Computed antibody variants against the DUF523 domain-containing protein

Target, the DUF523 domain-containing protein from Bacteria: MIFISACLVGQNVRYDGGNKLNNNLKKLVDQGIAKPICPEILGGLSTPRNPAEIVGGDGFDVLENKAKIIDNQGNDVTQEYVNGAMKALDTCQKMNCKTLILKSDSPTCSSENIYTGEFNGNKKQGVGIFSALLIKNGIQVYNEKNYNI
Starting antibody Fv, heavy and light chains, each numbered sequentially as shown: VH: EVQLQESGPSLVKPSQTLSLTCSVTGDPNSYYLKSWIRKFPGNKLEYMGYIDLSENTDYHPSLKSRISITRDTSKNQYYLQLNSVTTEDTATYYCASDTPIVWGAGTTVTVSS VL: DIVLTQSPATLSVTPGDSVSLSCRASQSVRRRVHWYQQKSHESPRLLIKYANRLASGIPSRFSGSGSGTDFTLSINSVETEDFGMYFCQQVFSHLPTFGGGTKLEIK

All structures and binding effects here are computed, not measured, and only experiments could confirm them.

1. The first variant carries two swaps in the heavy chain: threonine in place of Asn56, in CDR-H2, and tryptophan in place of Asp98, in CDR-H3. In the parent sequence, the Asn56 side chain hydrogen-bonds to the backbone of target Gln93 and rests on Asn96, while Asp98 forms a salt bridge with Lys136. Here is the call for this pair: predicted binding is far down. The model finds no reliable placement for the variant, so its new contacts cannot be read. Tryptophan has no charge to offer Lys136, which may contribute, but the two swaps are not separated. The parent sequence stands.

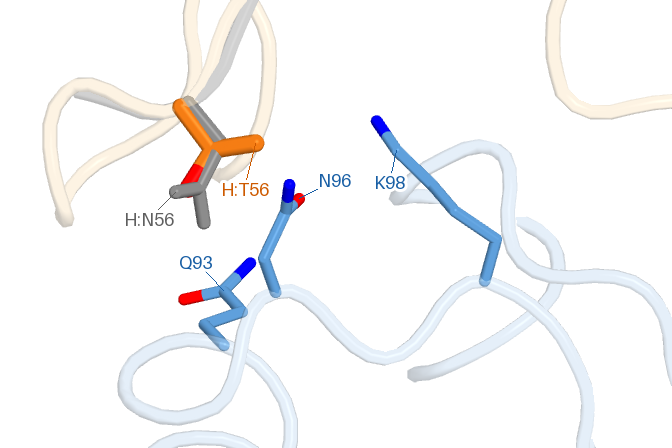
Close-up of threonine (orange) in place of heavy Asn56 (gray), laid onto the parent's pose, with target Gln93, Asn96 and Lys98 in blue. Dashes in these pictures mark polar contacts in a single prediction; some don't hold up in repeat predictions, and the text doesn't count them.

2. Four swaps come together: in the heavy chain, tryptophan in place of Asp52, glycine in place of Ser54 and isoleucine in place of Thr99; in the light chain, leucine in place of Phe92. Asp52 and Ser54, both in CDR-H2, lie against target Gln93. The Thr99 side chain, in CDR-H3, hydrogen-bonds to the backbone of Ile135, and Phe92, in CDR-L3, sits on Tyr142. Next to the parent sequence, this variant is predicted to bind the target worse. Its pose is too uncertain to show what replaces those contacts. Isoleucine cannot make a side-chain hydrogen bond as threonine does, one possible cause among four. None of the swaps is kept.

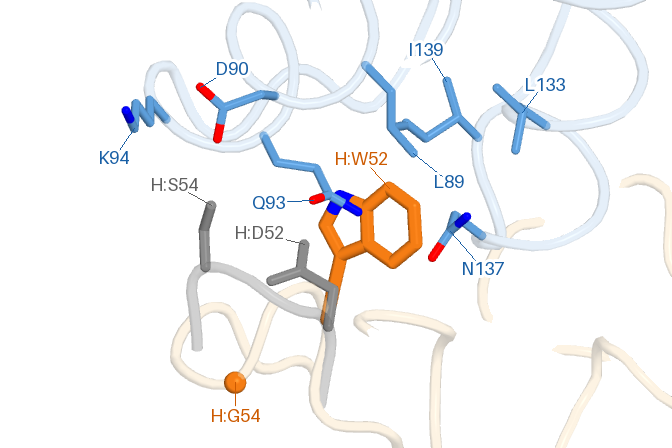
Close-up of tryptophan in place of heavy Asp52 and glycine in place of heavy Ser54, laid onto the parent's pose, with target residues including Gln93, Lys94 and Leu133.

3. A single swap puts glutamine in place of heavy Leu33, in CDR-H1. Leu33 packs against target Asn137 and also reaches it with a backbone hydrogen bond. With glutamine applied, binding to the target is presumably much reduced. No trustworthy pose emerges, so the contacts do not explain the drop; trading an oily side chain for a polar one may disturb the loop. Leu33 stays in the parent sequence.

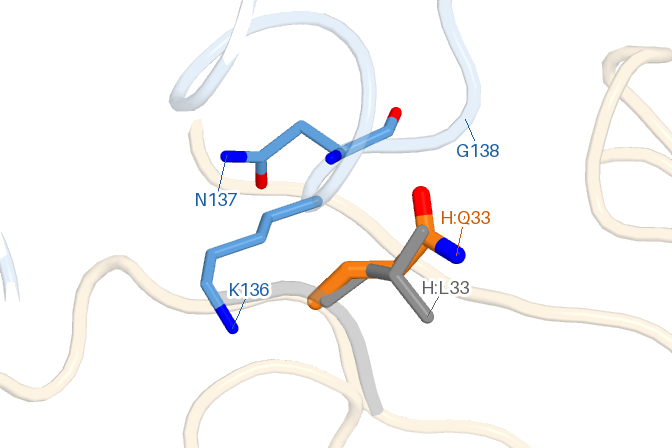
Close-up of glutamine in place of heavy Leu33, laid onto the parent's pose, with target Lys136, Asn137 and Gly138.

4. This variant pairs tryptophan in place of heavy Thr57, in CDR-H2, with tyrosine in place of light Lys49, a framework residue. Thr57 only grazes target Lys98, whereas Lys49 forms a salt bridge with Glu64. The pair seems to diminish predicted affinity by a large margin. The variant's position on the target is unresolved. Tyrosine lacks the positive charge that answers Glu64, and tryptophan is far bulkier than threonine; either could matter. Both original residues remain.

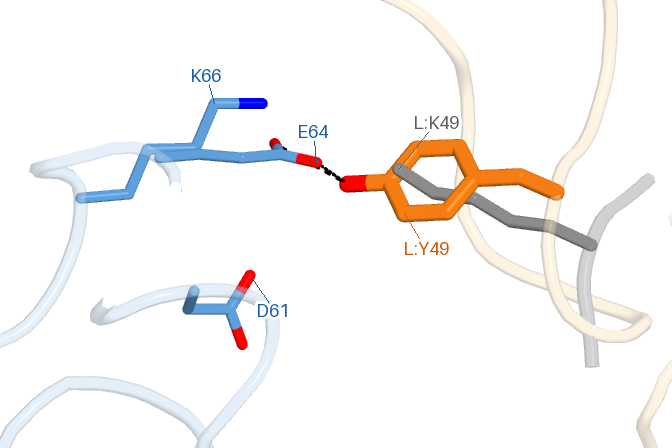
Close-up of tyrosine in place of light Lys49, with target Asp61, Glu64 and Lys66.

5. Here tryptophan stands in place of heavy Tyr32, in CDR-H1, whose ring rests on target Lys136. Here is the call for this swap: binding is predicted to be far down. The model cannot settle how the variant docks. Both side chains are aromatic, so the larger size of tryptophan is a plausible problem. Tyr32 is retained.

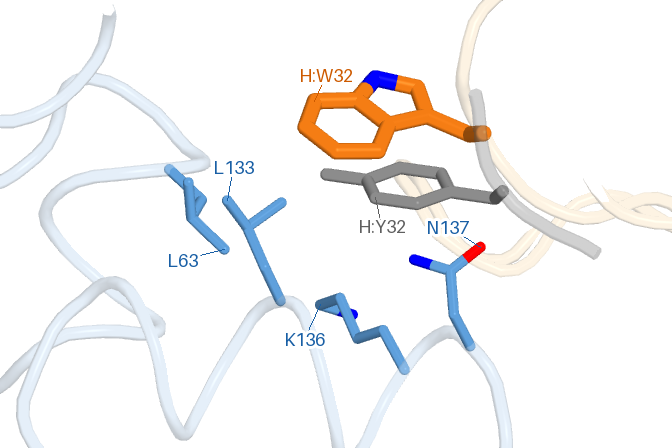
Close-up of tryptophan in place of heavy Tyr32, with target Leu63, Leu133, Lys136 and Asn137.

6. Three heavy-chain swaps, serine in place of Leu33, asparagine in place of Ser54 and glutamine in place of Asn56, join aspartate in place of light Phe92. The old residues touch target Asn137, Gln93, Gln93 with Asn96, and Tyr142, respectively. Next to the parent sequence, the variant is expected to bind the target far worse. No dependable interface is available for comparison. Aspartate cannot supply the aromatic surface that Phe92 lays on Tyr142, though the blame cannot be assigned among four swaps. The parent sequence is unchanged.

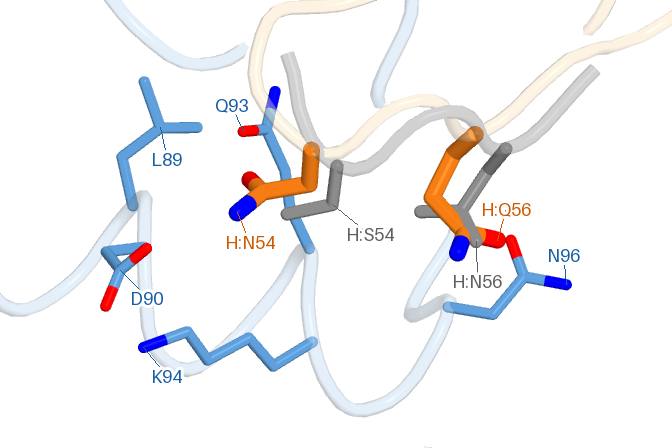
Close-up of asparagine in place of heavy Ser54 and glutamine in place of heavy Asn56, laid onto the parent's pose, with target residues including Gln93, Lys94 and Asn96.

7. Glutamine in place of heavy Leu53, in CDR-H2, is combined with serine in place of light His94, in CDR-L3. Leu53 has only a marginal contact with target Gln93; His94 packs on Lys98 and hydrogen-bonds to Gln140. With both swaps applied, binding to the target is presumably greatly reduced. The new contacts remain unknown for want of a firm pose. Serine is much smaller than histidine and may leave Lys98 uncovered. Neither swap is carried forward.

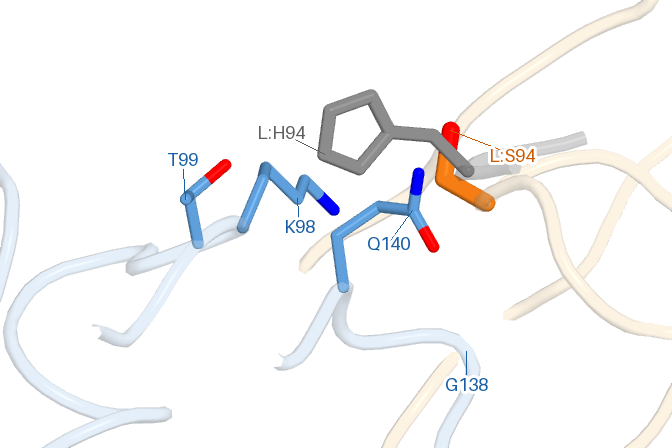
Close-up of serine in place of light His94, with target Lys98, Thr99, Gly138 and Gln140.

8. Leucine alone takes the place of heavy Asp98, the CDR-H3 residue in a salt bridge with target Lys136. The swap seems to diminish predicted affinity strongly. Again the modelled placement is unreliable. Leucine cannot pair with the lysine's charge, but whether that loss alone accounts for so large a drop is unclear. Asp98 stays.

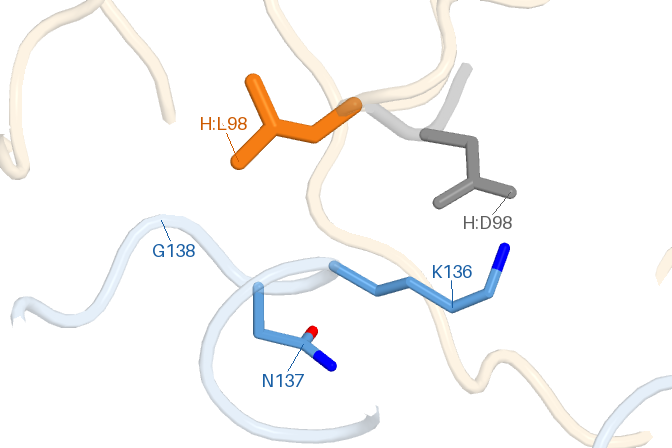
Close-up of leucine in place of heavy Asp98, with target Lys136, Asn137 and Gly138.

9. Three heavy-chain swaps, lysine in place of Asn29, glutamine in place of Leu33 and glutamine in place of Ile101, are made with isoleucine in place of light Val91. Of the old residues, only Leu33 has a steady contact, with target Asn137. Here is the call for the set: predicted binding is up. Lys29 now hydrogen-bonds through its side chain to the backbone of Leu63, and Gln33 keeps both the packing and the backbone hydrogen bond to Asn137. Gln101 and light Ile91 add faint touches to Lys136 and Ile135, while the Thr99 hydrogen bond to Ile135 is lost. The long, polar lysine may help by reaching Leu63, but no swap is isolated, and Gln33 did badly alone. All four enter the parent sequence.

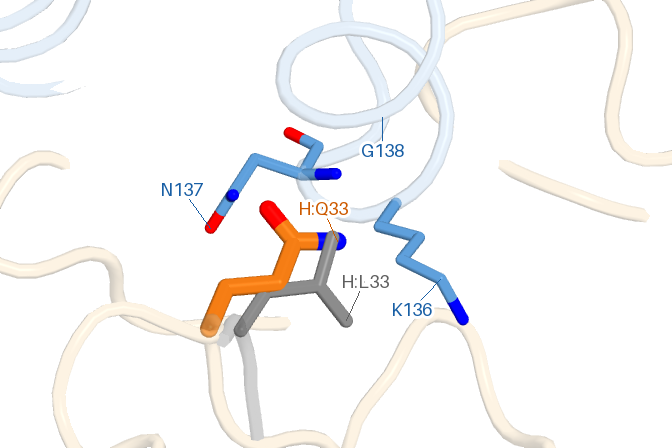
Close-up of glutamine in place of heavy Leu33, with target Lys136, Asn137 and Gly138.

10. From this new parent, the heavy chain takes glycine in place of Tyr32, phenylalanine in place of Asn56 and proline in place of Thr99; the light chain takes phenylalanine in place of Tyr50, in CDR-L2. Tyr32 lies on target Lys136, Asn56 holds Gln93 and Asn96, Thr99 packs on Lys136 and Asn137, and light Tyr50 covers Phe60. Next to the parent sequence, the variant is predicted to bind the target far worse. Its docking is not defined well enough to list contacts. Glycine has no side chain to cover Lys136, and phenylalanine cannot replace asparagine's hydrogen bond, but the shares are unknown. All four are dropped.

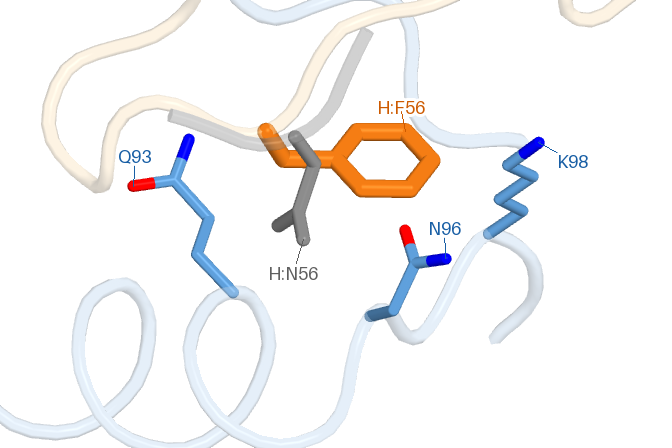
Close-up of phenylalanine in place of heavy Asn56, laid onto the parent's pose, with target Gln93, Asn96 and Lys98.

11. Threonine replaces light Ala51, in CDR-L2, a residue with no steady target contact. With this swap applied, binding to the target is presumably enhanced. Thr51 makes no steady contact either; the change appears at light Arg31, whose side chain gains a hydrogen bond to the backbone of target Glu112. Any benefit is therefore probably indirect, and the contacts do not show how it arises. Thr51 joins the parent sequence.

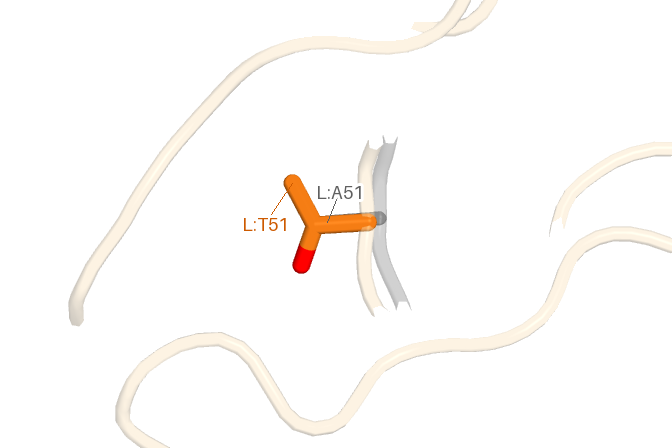
Close-up of threonine in place of light Ala51, with no target residue near enough to be drawn.

12. Serine in place of heavy Pro100, in CDR-H3, accompanies glutamine in place of light Arg30, in CDR-L1. Pro100 has no steady contact; Arg30 forms a salt bridge with target Glu112 and packs on Asn146. The pair seems to enhance predicted affinity. Gln30 now hydrogen-bonds through its side chain to the backbone of Val141, and Ser100 still touches nothing steadily. Elsewhere, the heavy Gln33 side chain bonds to the backbone of Asn137, heavy Asp58 forms a salt bridge with Lys98, and light Phe92 also packs on Gln140. Heavy Tyr50 loses its hydrogen bond to Lys98, and light Arg31 its salt bridge with Glu112. The new polar and charged contacts may outweigh those lost, though the swaps are not separated. Both are carried forward.

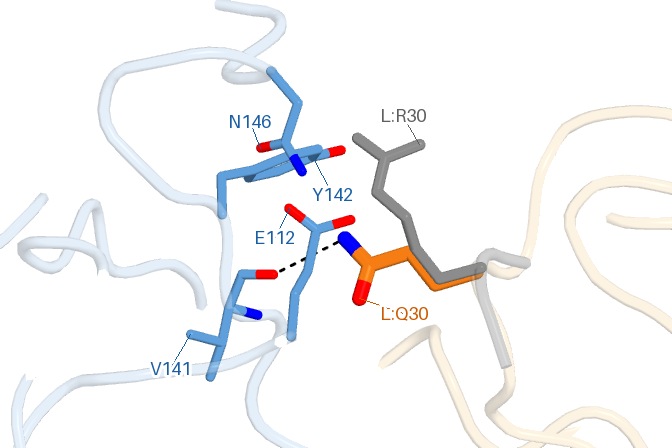
Close-up of glutamine in place of light Arg30, with target Glu112, Val141, Tyr142 and Asn146.

13. Proline alone replaces heavy Asp98, which still holds its salt bridge with target Lys136. Here is the call for this swap: predicted binding is about flat. Pro98 merely brushes Lys136, and heavy Tyr31 loses its backbone hydrogen bond to Asn137, but the Thr99 side chain gains one to the backbone of Lys136. That gain may offset the losses, suggesting that the acid's charge is not indispensable in this context. Without an improvement, the parent sequence keeps Asp98.

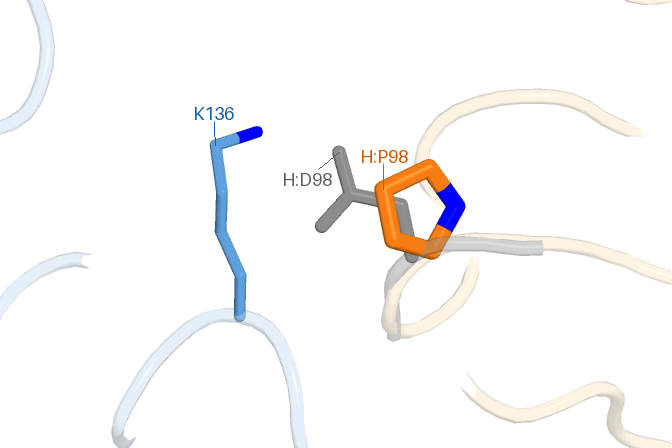
Close-up of proline in place of heavy Asp98, with target Lys136.

14. Valine in place of heavy Tyr50 and proline in place of heavy Asp98 are combined with isoleucine in place of light Tyr50 and tyrosine in place of light Asn52. Heavy Tyr50 grazes target Lys98, Asp98 pairs with Lys136, light Tyr50 packs on Phe60 and Ile135, and light Asn52 hydrogen-bonds to Gln125. Next to the parent sequence, the variant is predicted to bind the target far worse. The pose shifts: Val50 has no steady contact, Pro98 and light Ile50 still pack, Tyr52 has only slight touches around Gln125, and heavy Tyr31 again loses its bond to Asn137. Since proline at 98 was tolerated alone, the other swaps or their combination are likelier causes; bulky Tyr52 may be one. None is retained.

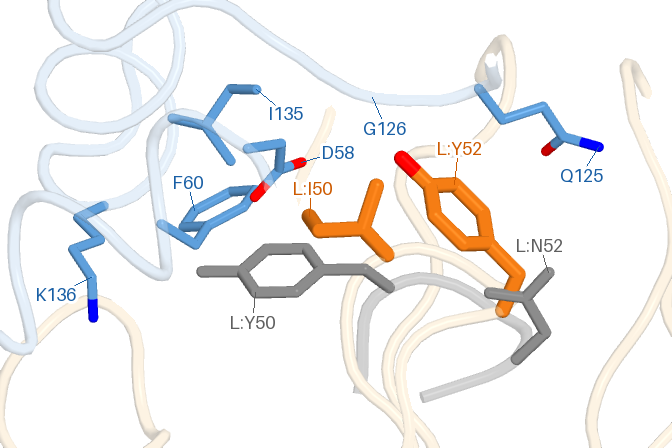
Close-up of isoleucine in place of light Tyr50 and tyrosine in place of light Asn52, with target residues including Asp58, Phe60, Gln125 and Ile135.

The best design is thus the parent sequence left by the twelfth variant, with predicted binding far better than the start's. It carries Lys29, Gln33, Ser100 and Gln101 in the heavy chain and Gln30, Thr51 and Ile91 in the light chain.

Final design, heavy and light chains: VH: EVQLQESGPSLVKPSQTLSLTCSVTGDPKSYYQKSWIRKFPGNKLEYMGYIDLSENTDYHPSLKSRISITRDTSKNQYYLQLNSVTTEDTATYYCASDTSQVWGAGTTVTVSS VL: DIVLTQSPATLSVTPGDSVSLSCRASQSVQRRVHWYQQKSHESPRLLIKYTNRLASGIPSRFSGSGSGTDFTLSINSVETEDFGMYFCQQIFSHLPTFGGGTKLEIK

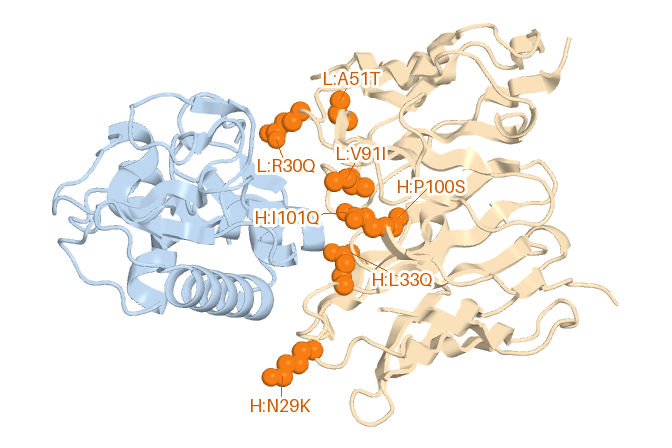
The whole final complex, with the target pale blue, the binder pale orange, and side chains that differ from the start as orange spheres.

What the predictions favor for this target is a polar, charge-matched interface with aromatic cover. On the heavy chain, Tyr32 is best kept over Lys136: tryptophan alone is costly, and glycine fails in company. Asn56 suits Gln93 and Asn96; threonine, glutamine and phenylalanine all appear in losing variants, though never alone. Position 33 depends on context, since glutamine fails by itself but works within a winning set. At 98, aspartate matches Lys136; leucine is costly, while proline is tolerated in the later parent. Asp58 also answers Lys98.

On the light chain, the predictions favor a positive charge at 49 facing Glu64, aromatic residues at 50 and 92 against Phe60 and Tyr142, asparagine at 52 near Gln125, and histidine at 94 beside Lys98. These preferences rest on combined swaps and remain tentative. Glutamine at 30 is a promising alternative to arginine, though it was tested only with heavy Ser100. The things to avoid are oversized side chains in closely packed loops, loss of hydrogen-bonding groups facing Gln93, and many simultaneous changes to residues already in contact.